The target is a protein from Chitinophaga cymbidii containing an antitoxin Xre/MbcA/ParS-like toxin-binding domain.

Target sequence: MEILNHVDKRISKDQLVELKDVICLSYQEIAELLDLTDRTLYLKKSGEVFSVSVSDHLYSLAYLYSSVYRAFMNKARADKWMRRPSKAFRNKTPLALCNTNIGMLAVEEELKRLKMGIY

The site is mostly helical, covering target residues from Q15 to I23 and from D56 to R70, plus K75. Loop residues D8 to S12, M73 and N74 border it.

The starting design is a 63-residue minibinder that meets the site with two helices: MKEEEKEELKKELKEVRKENEKVLKLAEEEMKKGGKRSFREIFSLLLSNMALEVKLEKKLEKQ

Predicted starting complex, target first:
Amino acid sequence: MEILNHVDKRISKDQLVELKDVICLSYQEIAELLDLTDRTLYLKKSGEVFSVSVSDHLYSLAYLYSSVYRAFMNKARADKWMRRPSKAFRNKTPLALCNTNIGMLAVEEELKRLKMGIY
Amino acid sequence: MKEEEKEELKKELKEVRKENEKVLKLAEEEMKKGGKRSFREIFSLLLSNMALEVKLEKKLEKQ
Repeated sequence: MEILNHVDKRISKDQLVELKDVICLSYQEIAELLDLTDRTLYLKKSGEVFSVSVSDHLYSLAYLYSSVYRAFMNKARADKWMRRPSKAFRNKTPLALCNTNIGMLAVEEELKRLKMGIY
Repeated sequence: MKEEEKEELKKELKEVRKENEKVLKLAEEEMKKGGKRSFREIFSLLLSNMALEVKLEKKLEKQ
């Protein structure tokens, strides 16, 4: 088996924990986004990898949050925006939409509109 | 913190933000290819760059 090739396509639990800490999500919050239980995430061993599907979701989430931090140039404002209900999302938060790829694309589109706004 | 140190941190933060923008473009291109061969490397770069940016922001706020 070409272990390096397969591991390179999958995200480990250690990497999930790093992501969640950087973007300040709880285990419960990131588990919900992945459609996993807190227990499932907690029981996963260090170094164990997620499925390709879960790994793609984590990648998309990291990309989205990096884009949001880049747009606001301030973590506190970015995190507040991600957690603030808005009419653009039918009074849901951007974070609540991140449980699906379509939801994350909608958040990205709203982010692009903010960046293109003229004040 | 000395004013010279504060100015160096602002300069470093500006450089890190430029690098973050480059990494975002790489990540977008890799997503479009669907290959994911650089998957974990780009993922790690996204995380480390976000963490470094936040660290520098916090240092500037402590003054």

Each trial swaps binder residues in the baseline, the best design so far. Every structure and effect on binding here is a computed prediction, not a measurement.

## Trial 1: R40F

Does R40F improve binding, or is it a liability?

Prediction: It's a major liability. In the binder's second helix, R40 lies against target D8 and R10, with a backbone hydrogen bond to D8 and another hydrogen bond to Q15. The variant cannot be placed reliably on the target. An aromatic ring probably makes a poor substitute for a flexible, hydrogen-bonding side chain at this polar edge.

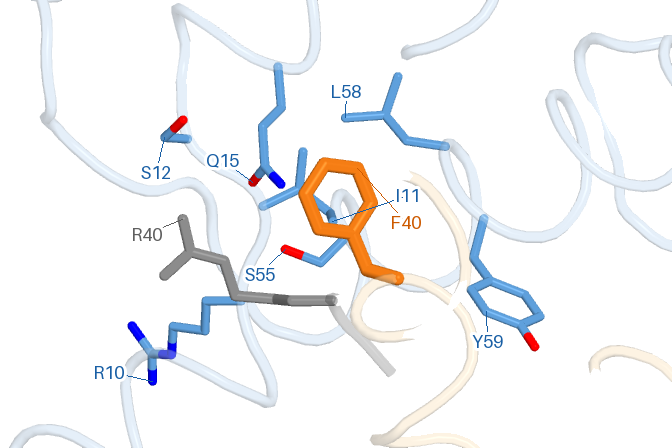
R40F laid onto the baseline pose near target R10, S12 and Q15, with the old side chain gray, the new one orange and target residues blue. These views use one predicted model apiece and draw its polar contacts as dashes; the description keeps to bonds found in a majority of the models.

## Trial 2: L24Y, A27E, E57I

Does affinity rise or fall with L24Y, A27E and E57I?

Prediction: It falls sharply, and no dependable bound structure emerges. In the first helix, L24 rests on target Y63, S66, S67 and R70, while A27 touches Y63 and hydrogen-bonds through its backbone to Y59. In the second, E57 bonds to the backbone of target K75. Larger residues at 24 and 27 may crowd the interface, but the effects cannot be separated.

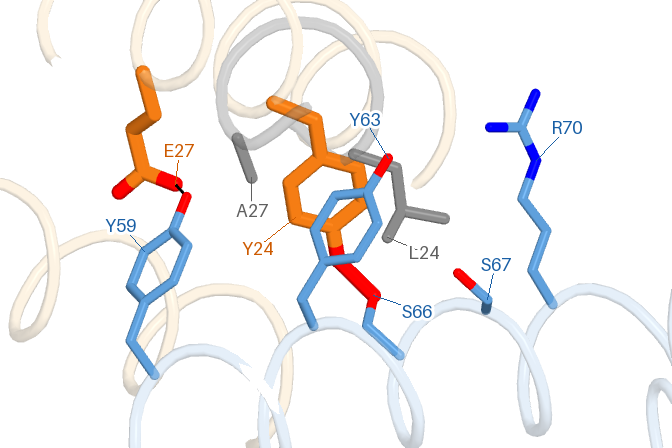
L24Y and A27E beside target Y59, Y63, S66, S67 and R70.

## Trial 3: R37E, F39A, L46M

What is the expected effect of R37E, F39A and L46M on binding?

Prediction: They are expected to enhance it. Binder loop position 37 has no lasting target contact before or after. In the second helix, F39 touches target K9, I11, S55, D56 and Y59, whereas alanine keeps only Y59. M46 retains leucine's contacts with target A62 and Y63 and adds Y59. Binder L24 loses target S67.

A smaller residue beside a flexible methionine may settle better around target Y59, though no swap can take sole credit. All three enter the baseline.

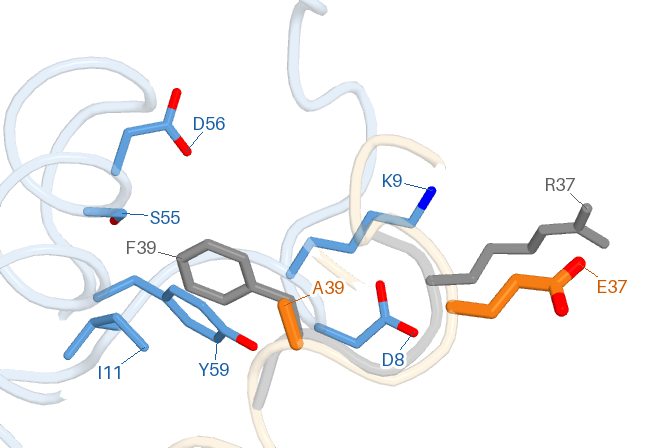
F39A and R37E with target K9, I11, S55, D56 and Y59.

## Trial 4: E21L, G34L, E53K

Do E21L, G34L and E53K undermine what the baseline does well?

Prediction: Yes, severely, leaving the binding position uncertain. Binder E21 only grazes target R70, and loop residue G34 makes no consistent contact, but E53 in the second helix forms a salt bridge with R70. Lysine would turn that attraction into repulsion. This is one plausible cause; losing a flexible loop glycine is another.

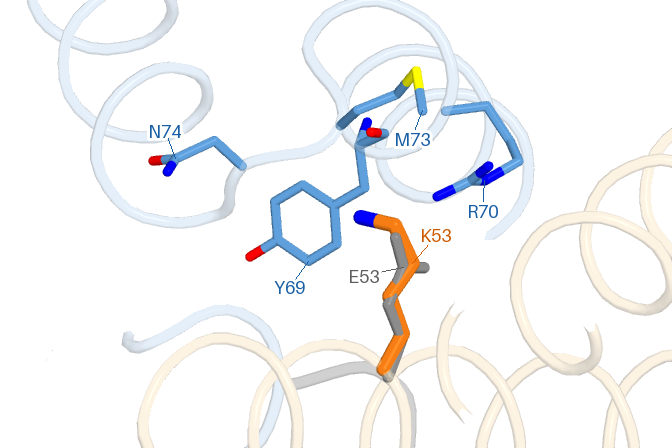
E53K laid onto the baseline pose near target Y69, R70, M73 and N74.

## Trial 5: I42V

Is I42V a help or a liability for binding?

Prediction: Neither; it's about neutral. Isoleucine and valine at this second-helix position both lean on target Y59, and binder N20 gains contact with target R70. The shorter hydrophobic side chain seems sufficient to cover the ring. The baseline keeps I42.

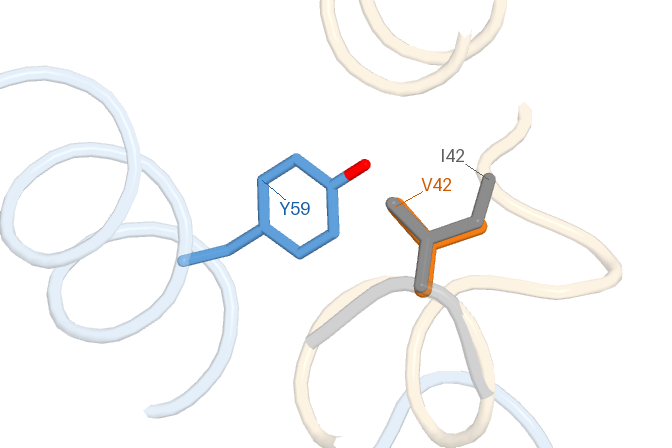
I42V next to target Y59.

## Trial 6: N20Q, K36S, E57M

Does the variant with N20Q, K36S and E57M gain or lose affinity?

Prediction: It shows no clear gain or loss. In the first helix, N20 skims target R70, whereas Q20 rests against R70 and S66 and hydrogen-bonds to S66. In the loop, S36 gives up most of lysine's contact with target K9. M57 touches target N74 and K75 but lacks glutamate's bond to the K75 backbone.

Elsewhere, binder R17 trades target M73 for backbone bonds to Y69 and F72. Gains and losses may cancel, and the baseline stands.

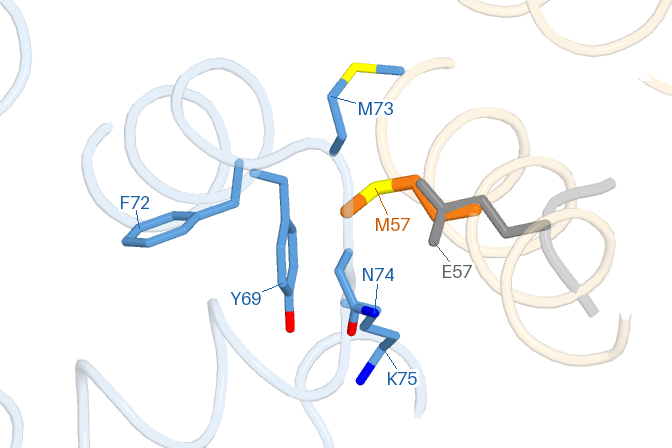
E57M beside target M73, N74 and K75.

## Trial 7: K36L, A51F, E57Q

How are K36L, A51F and E57Q expected to affect binding?

Prediction: They should diminish it greatly. L36 keeps target K9 and adds N5, while F51 in the second helix presses on target V22, which alanine hardly reaches. Q57 stays against target N74 but moves its hydrogen bond from the backbone of K75 to that of M73. Binder L24 loses target R70. These contacts do not readily explain so large a drop.

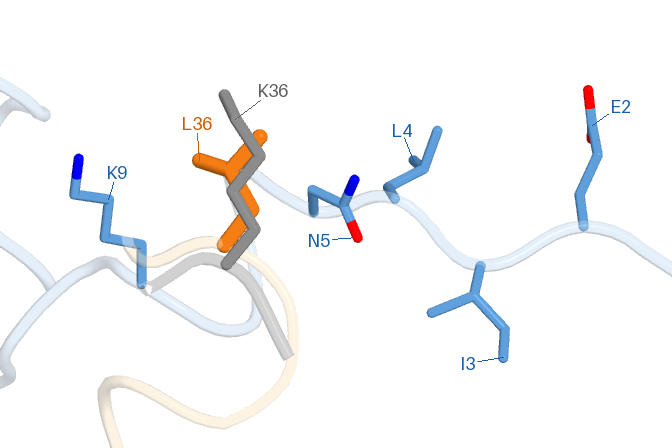
K36L near target N5 and K9.

## Trial 8: E21L, L24G, E30S

Do E21L, L24G and E30S build on the baseline or undermine it?

Prediction: They undermine it. All lie in the first helix. L21 touches target R70 more than glutamate does, and position 30 stays marginal to target Y59. G24, however, surrenders most of leucine's contact with target Y63, S66 and R70. Binder A27 also loses its bond to target Y59, and binder M50 loses target I23. Glycine leaves a gap and tends to loosen helices, making it the likeliest cause, though it is not tested alone.

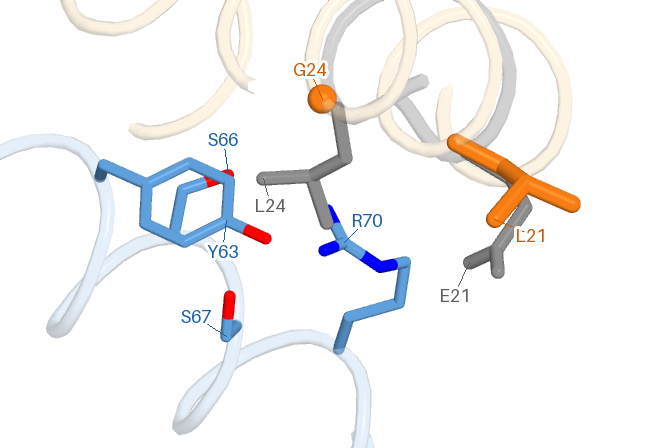
L24G and E21L facing target Y63, S66, S67 and R70.

## Trial 9: F43Q

Does F43Q benefit binding, or is it a liability?

Prediction: It's a serious liability. From the second helix, F43 fills a largely hydrophobic pocket formed by target I11, Q15, L19, L58, Y59 and A62. With glutamine, no convincing complex is modelled. A polar amide probably neither fills this space nor repays the cost of being buried.

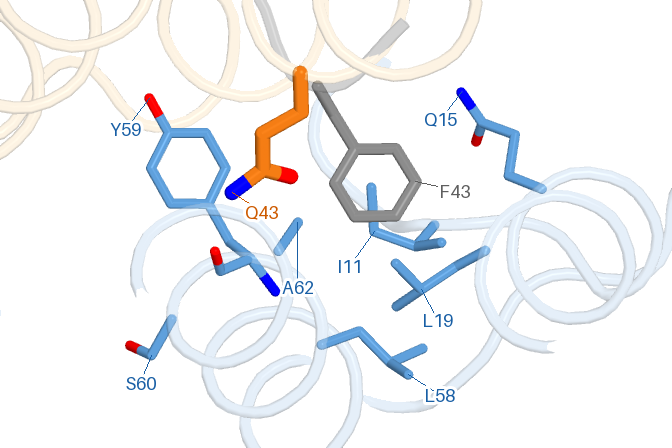
F43Q laid onto the baseline pose among target I11, Q15, L19, L58, Y59 and A62.

## Trial 10: E57D

Does E57D lose or gain affinity relative to the baseline?

Prediction: It loses affinity. Binder E57 touches target N74 and bonds to the backbone of K75, while aspartate scarcely reaches either. Farther away, binder R40 loses target R10, and binder M50 loses target I23. Since the charge is unchanged, the missing length is the likely problem.

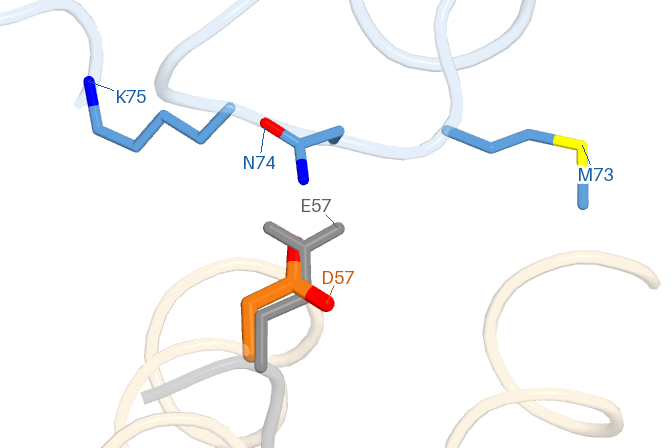
E57D near target M73, N74 and K75.

## Trial 11: K36R

What effect on binding is expected from K36R?

Prediction: Essentially none. Arginine preserves the binder loop's contact with target K9 and adds a salt bridge to D56. A charge pair at the rim competes with water, which may explain why it brings no clear benefit. K36 stays.

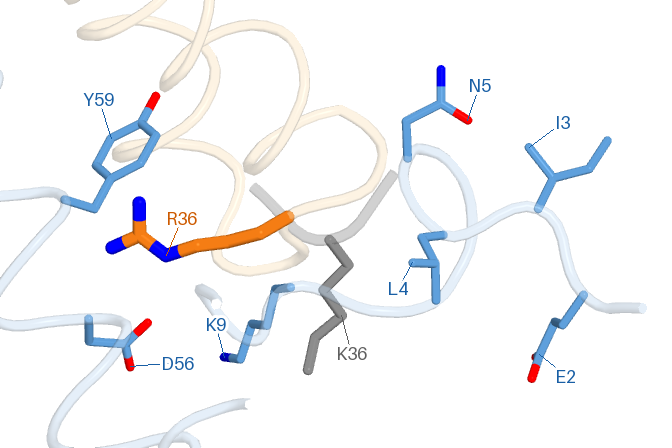
K36R with target K9, D56 and Y59.

## Trial 12: M50I

Does M50I undermine the baseline's hold on the target?

Prediction: Yes, badly. In the second helix, M50 reaches among target V22, I23, Y65, S66 and Y69. The isoleucine variant finds no well-defined position on the target. Both residues are hydrophobic, so shape probably matters: isoleucine is shorter and branches near the backbone, whereas methionine can bend into a recess.

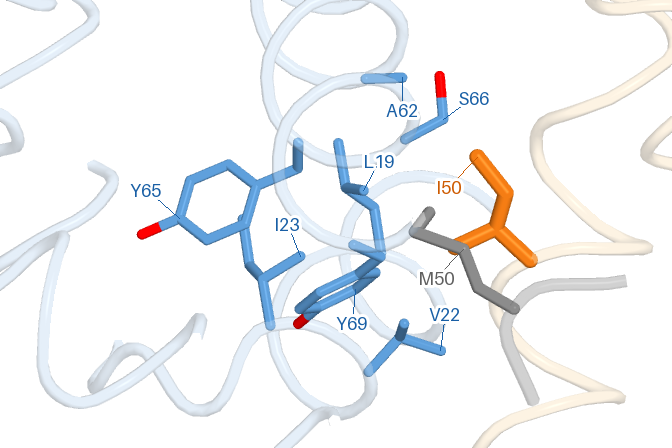
M50I laid onto the baseline pose among target V22, I23, Y65, S66 and Y69.

## Trial 13: N20L

Is N20L an improvement or a liability?

Prediction: Neither; binding is roughly unchanged. Leucine lies against target R70, which asparagine only brushes, but it has no polar group to offer nearby S66. Extra packing alone appears to add little here, and the swap is not kept.

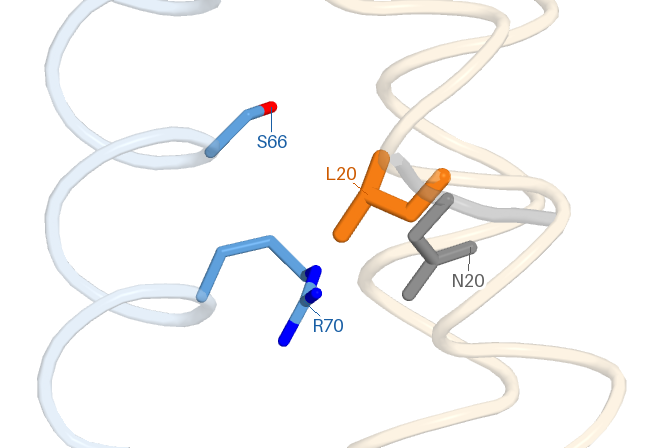
N20L beside target S66 and R70.

## Trial 14: I42K

Is affinity gained or lost with I42K?

Prediction: Much is lost. Binder I42 sits on target Y59, but lysine holds no stable target contact. Binder A27 loses its bond to Y59, and binder R40 loses packing on target R10 and its bond to Q15. Given that valine is tolerated, this position seems to need a compact hydrophobic side chain.

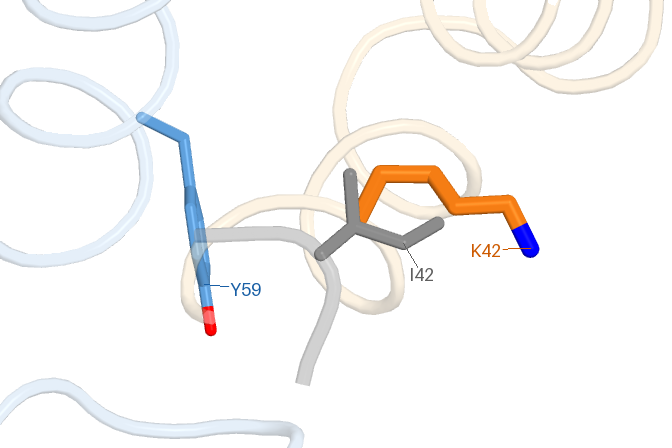
I42K next to target Y59.

## Trial 15: E28K, A39V, R40M

What are E28K, A39V and R40M expected to do to binding?

Prediction: They should weaken it drastically, and the modelled complex is unreliable. In the baseline, E28 in the first helix touches target Y63, and A39 touches Y59. R40 lies along target D8, K9 and R10, hydrogen-bonding to Q15 and the R10 backbone. Methionine lacks arginine's polar tip, echoing trial 1, although the other swaps may contribute.

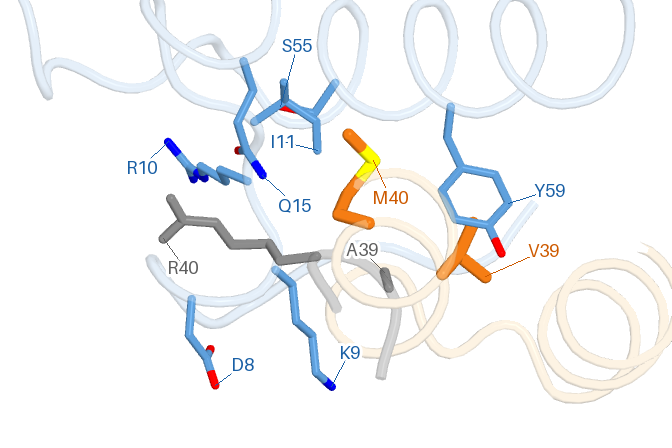
R40M and A39V laid onto the baseline pose near target D8, K9, R10, Q15 and Y59.

## Trial 16: N20Q

Does N20Q on its own undermine the baseline?

Prediction: No, it builds on it. Where asparagine barely meets target R70, the longer glutamine rests on it and hydrogen-bonds to S66. Binder R40 also regains its backbone bond to target D8. Leucine's neutral result suggests that the S66 bond makes the difference, and the companion swaps in trial 6 may have masked the benefit. N20Q is kept.

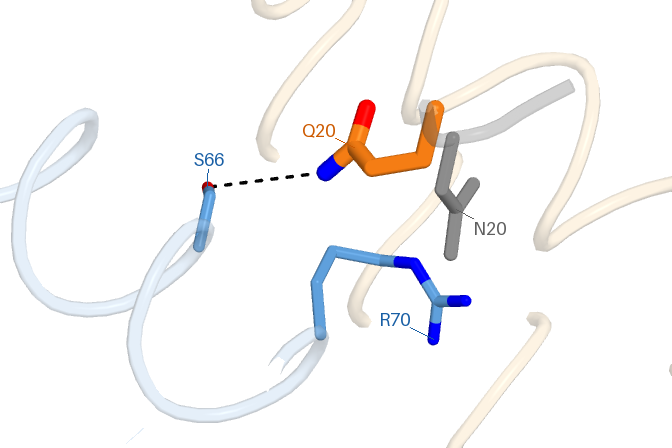
N20Q beside target S66 and R70.

## The resulting design

The best design carries N20Q, R37E, F39A and L46M. It is predicted to bind far better than the start, with a confidently modelled interface.

Final sequence: MKEEEKEELKKELKEVRKEQEKVLKLAEEEMKKGGKESAREIFSLMLSNMALEVKLEKKLEKQ

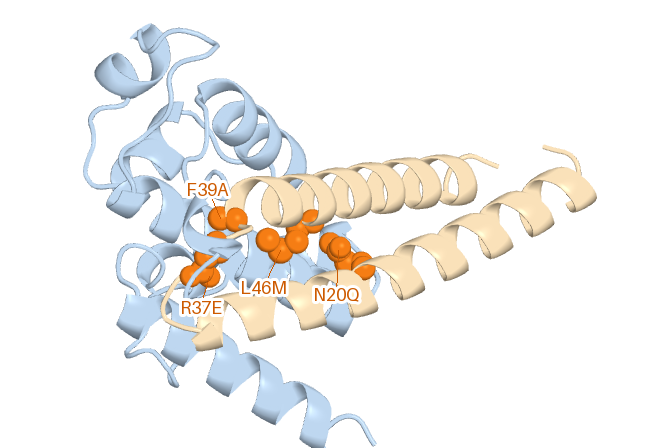
The whole final complex, with the target pale blue, the binder pale orange and side chains that differ from the start as orange spheres.

## What the target wants

The predictions favor a hydrophobic center on the binder's second helix: phenylalanine at 43 for the pocket around target L19 and L58, flexible methionine at 50 between target V22 and Y69, and isoleucine or valine at 42 against target Y59. Alanine at 39, methionine at 46 and leucine at 24 fit alongside, though their support comes only from combined swaps.

Around that center, they favor long polar side chains: arginine at 40 for target Q15 and the neighboring loop, glutamine at 20 for target S66, and glutamate at 57 for the backbone of target K75.

They argue against glutamine at 43, lysine at 42, isoleucine at 50, hydrophobic replacements at 40 and shortening to aspartate at 57. Glycine or tyrosine at 24 and charge reversal at 53 are also suspect, with less certainty. Added contacts at the rim do not by themselves promise stronger predicted binding.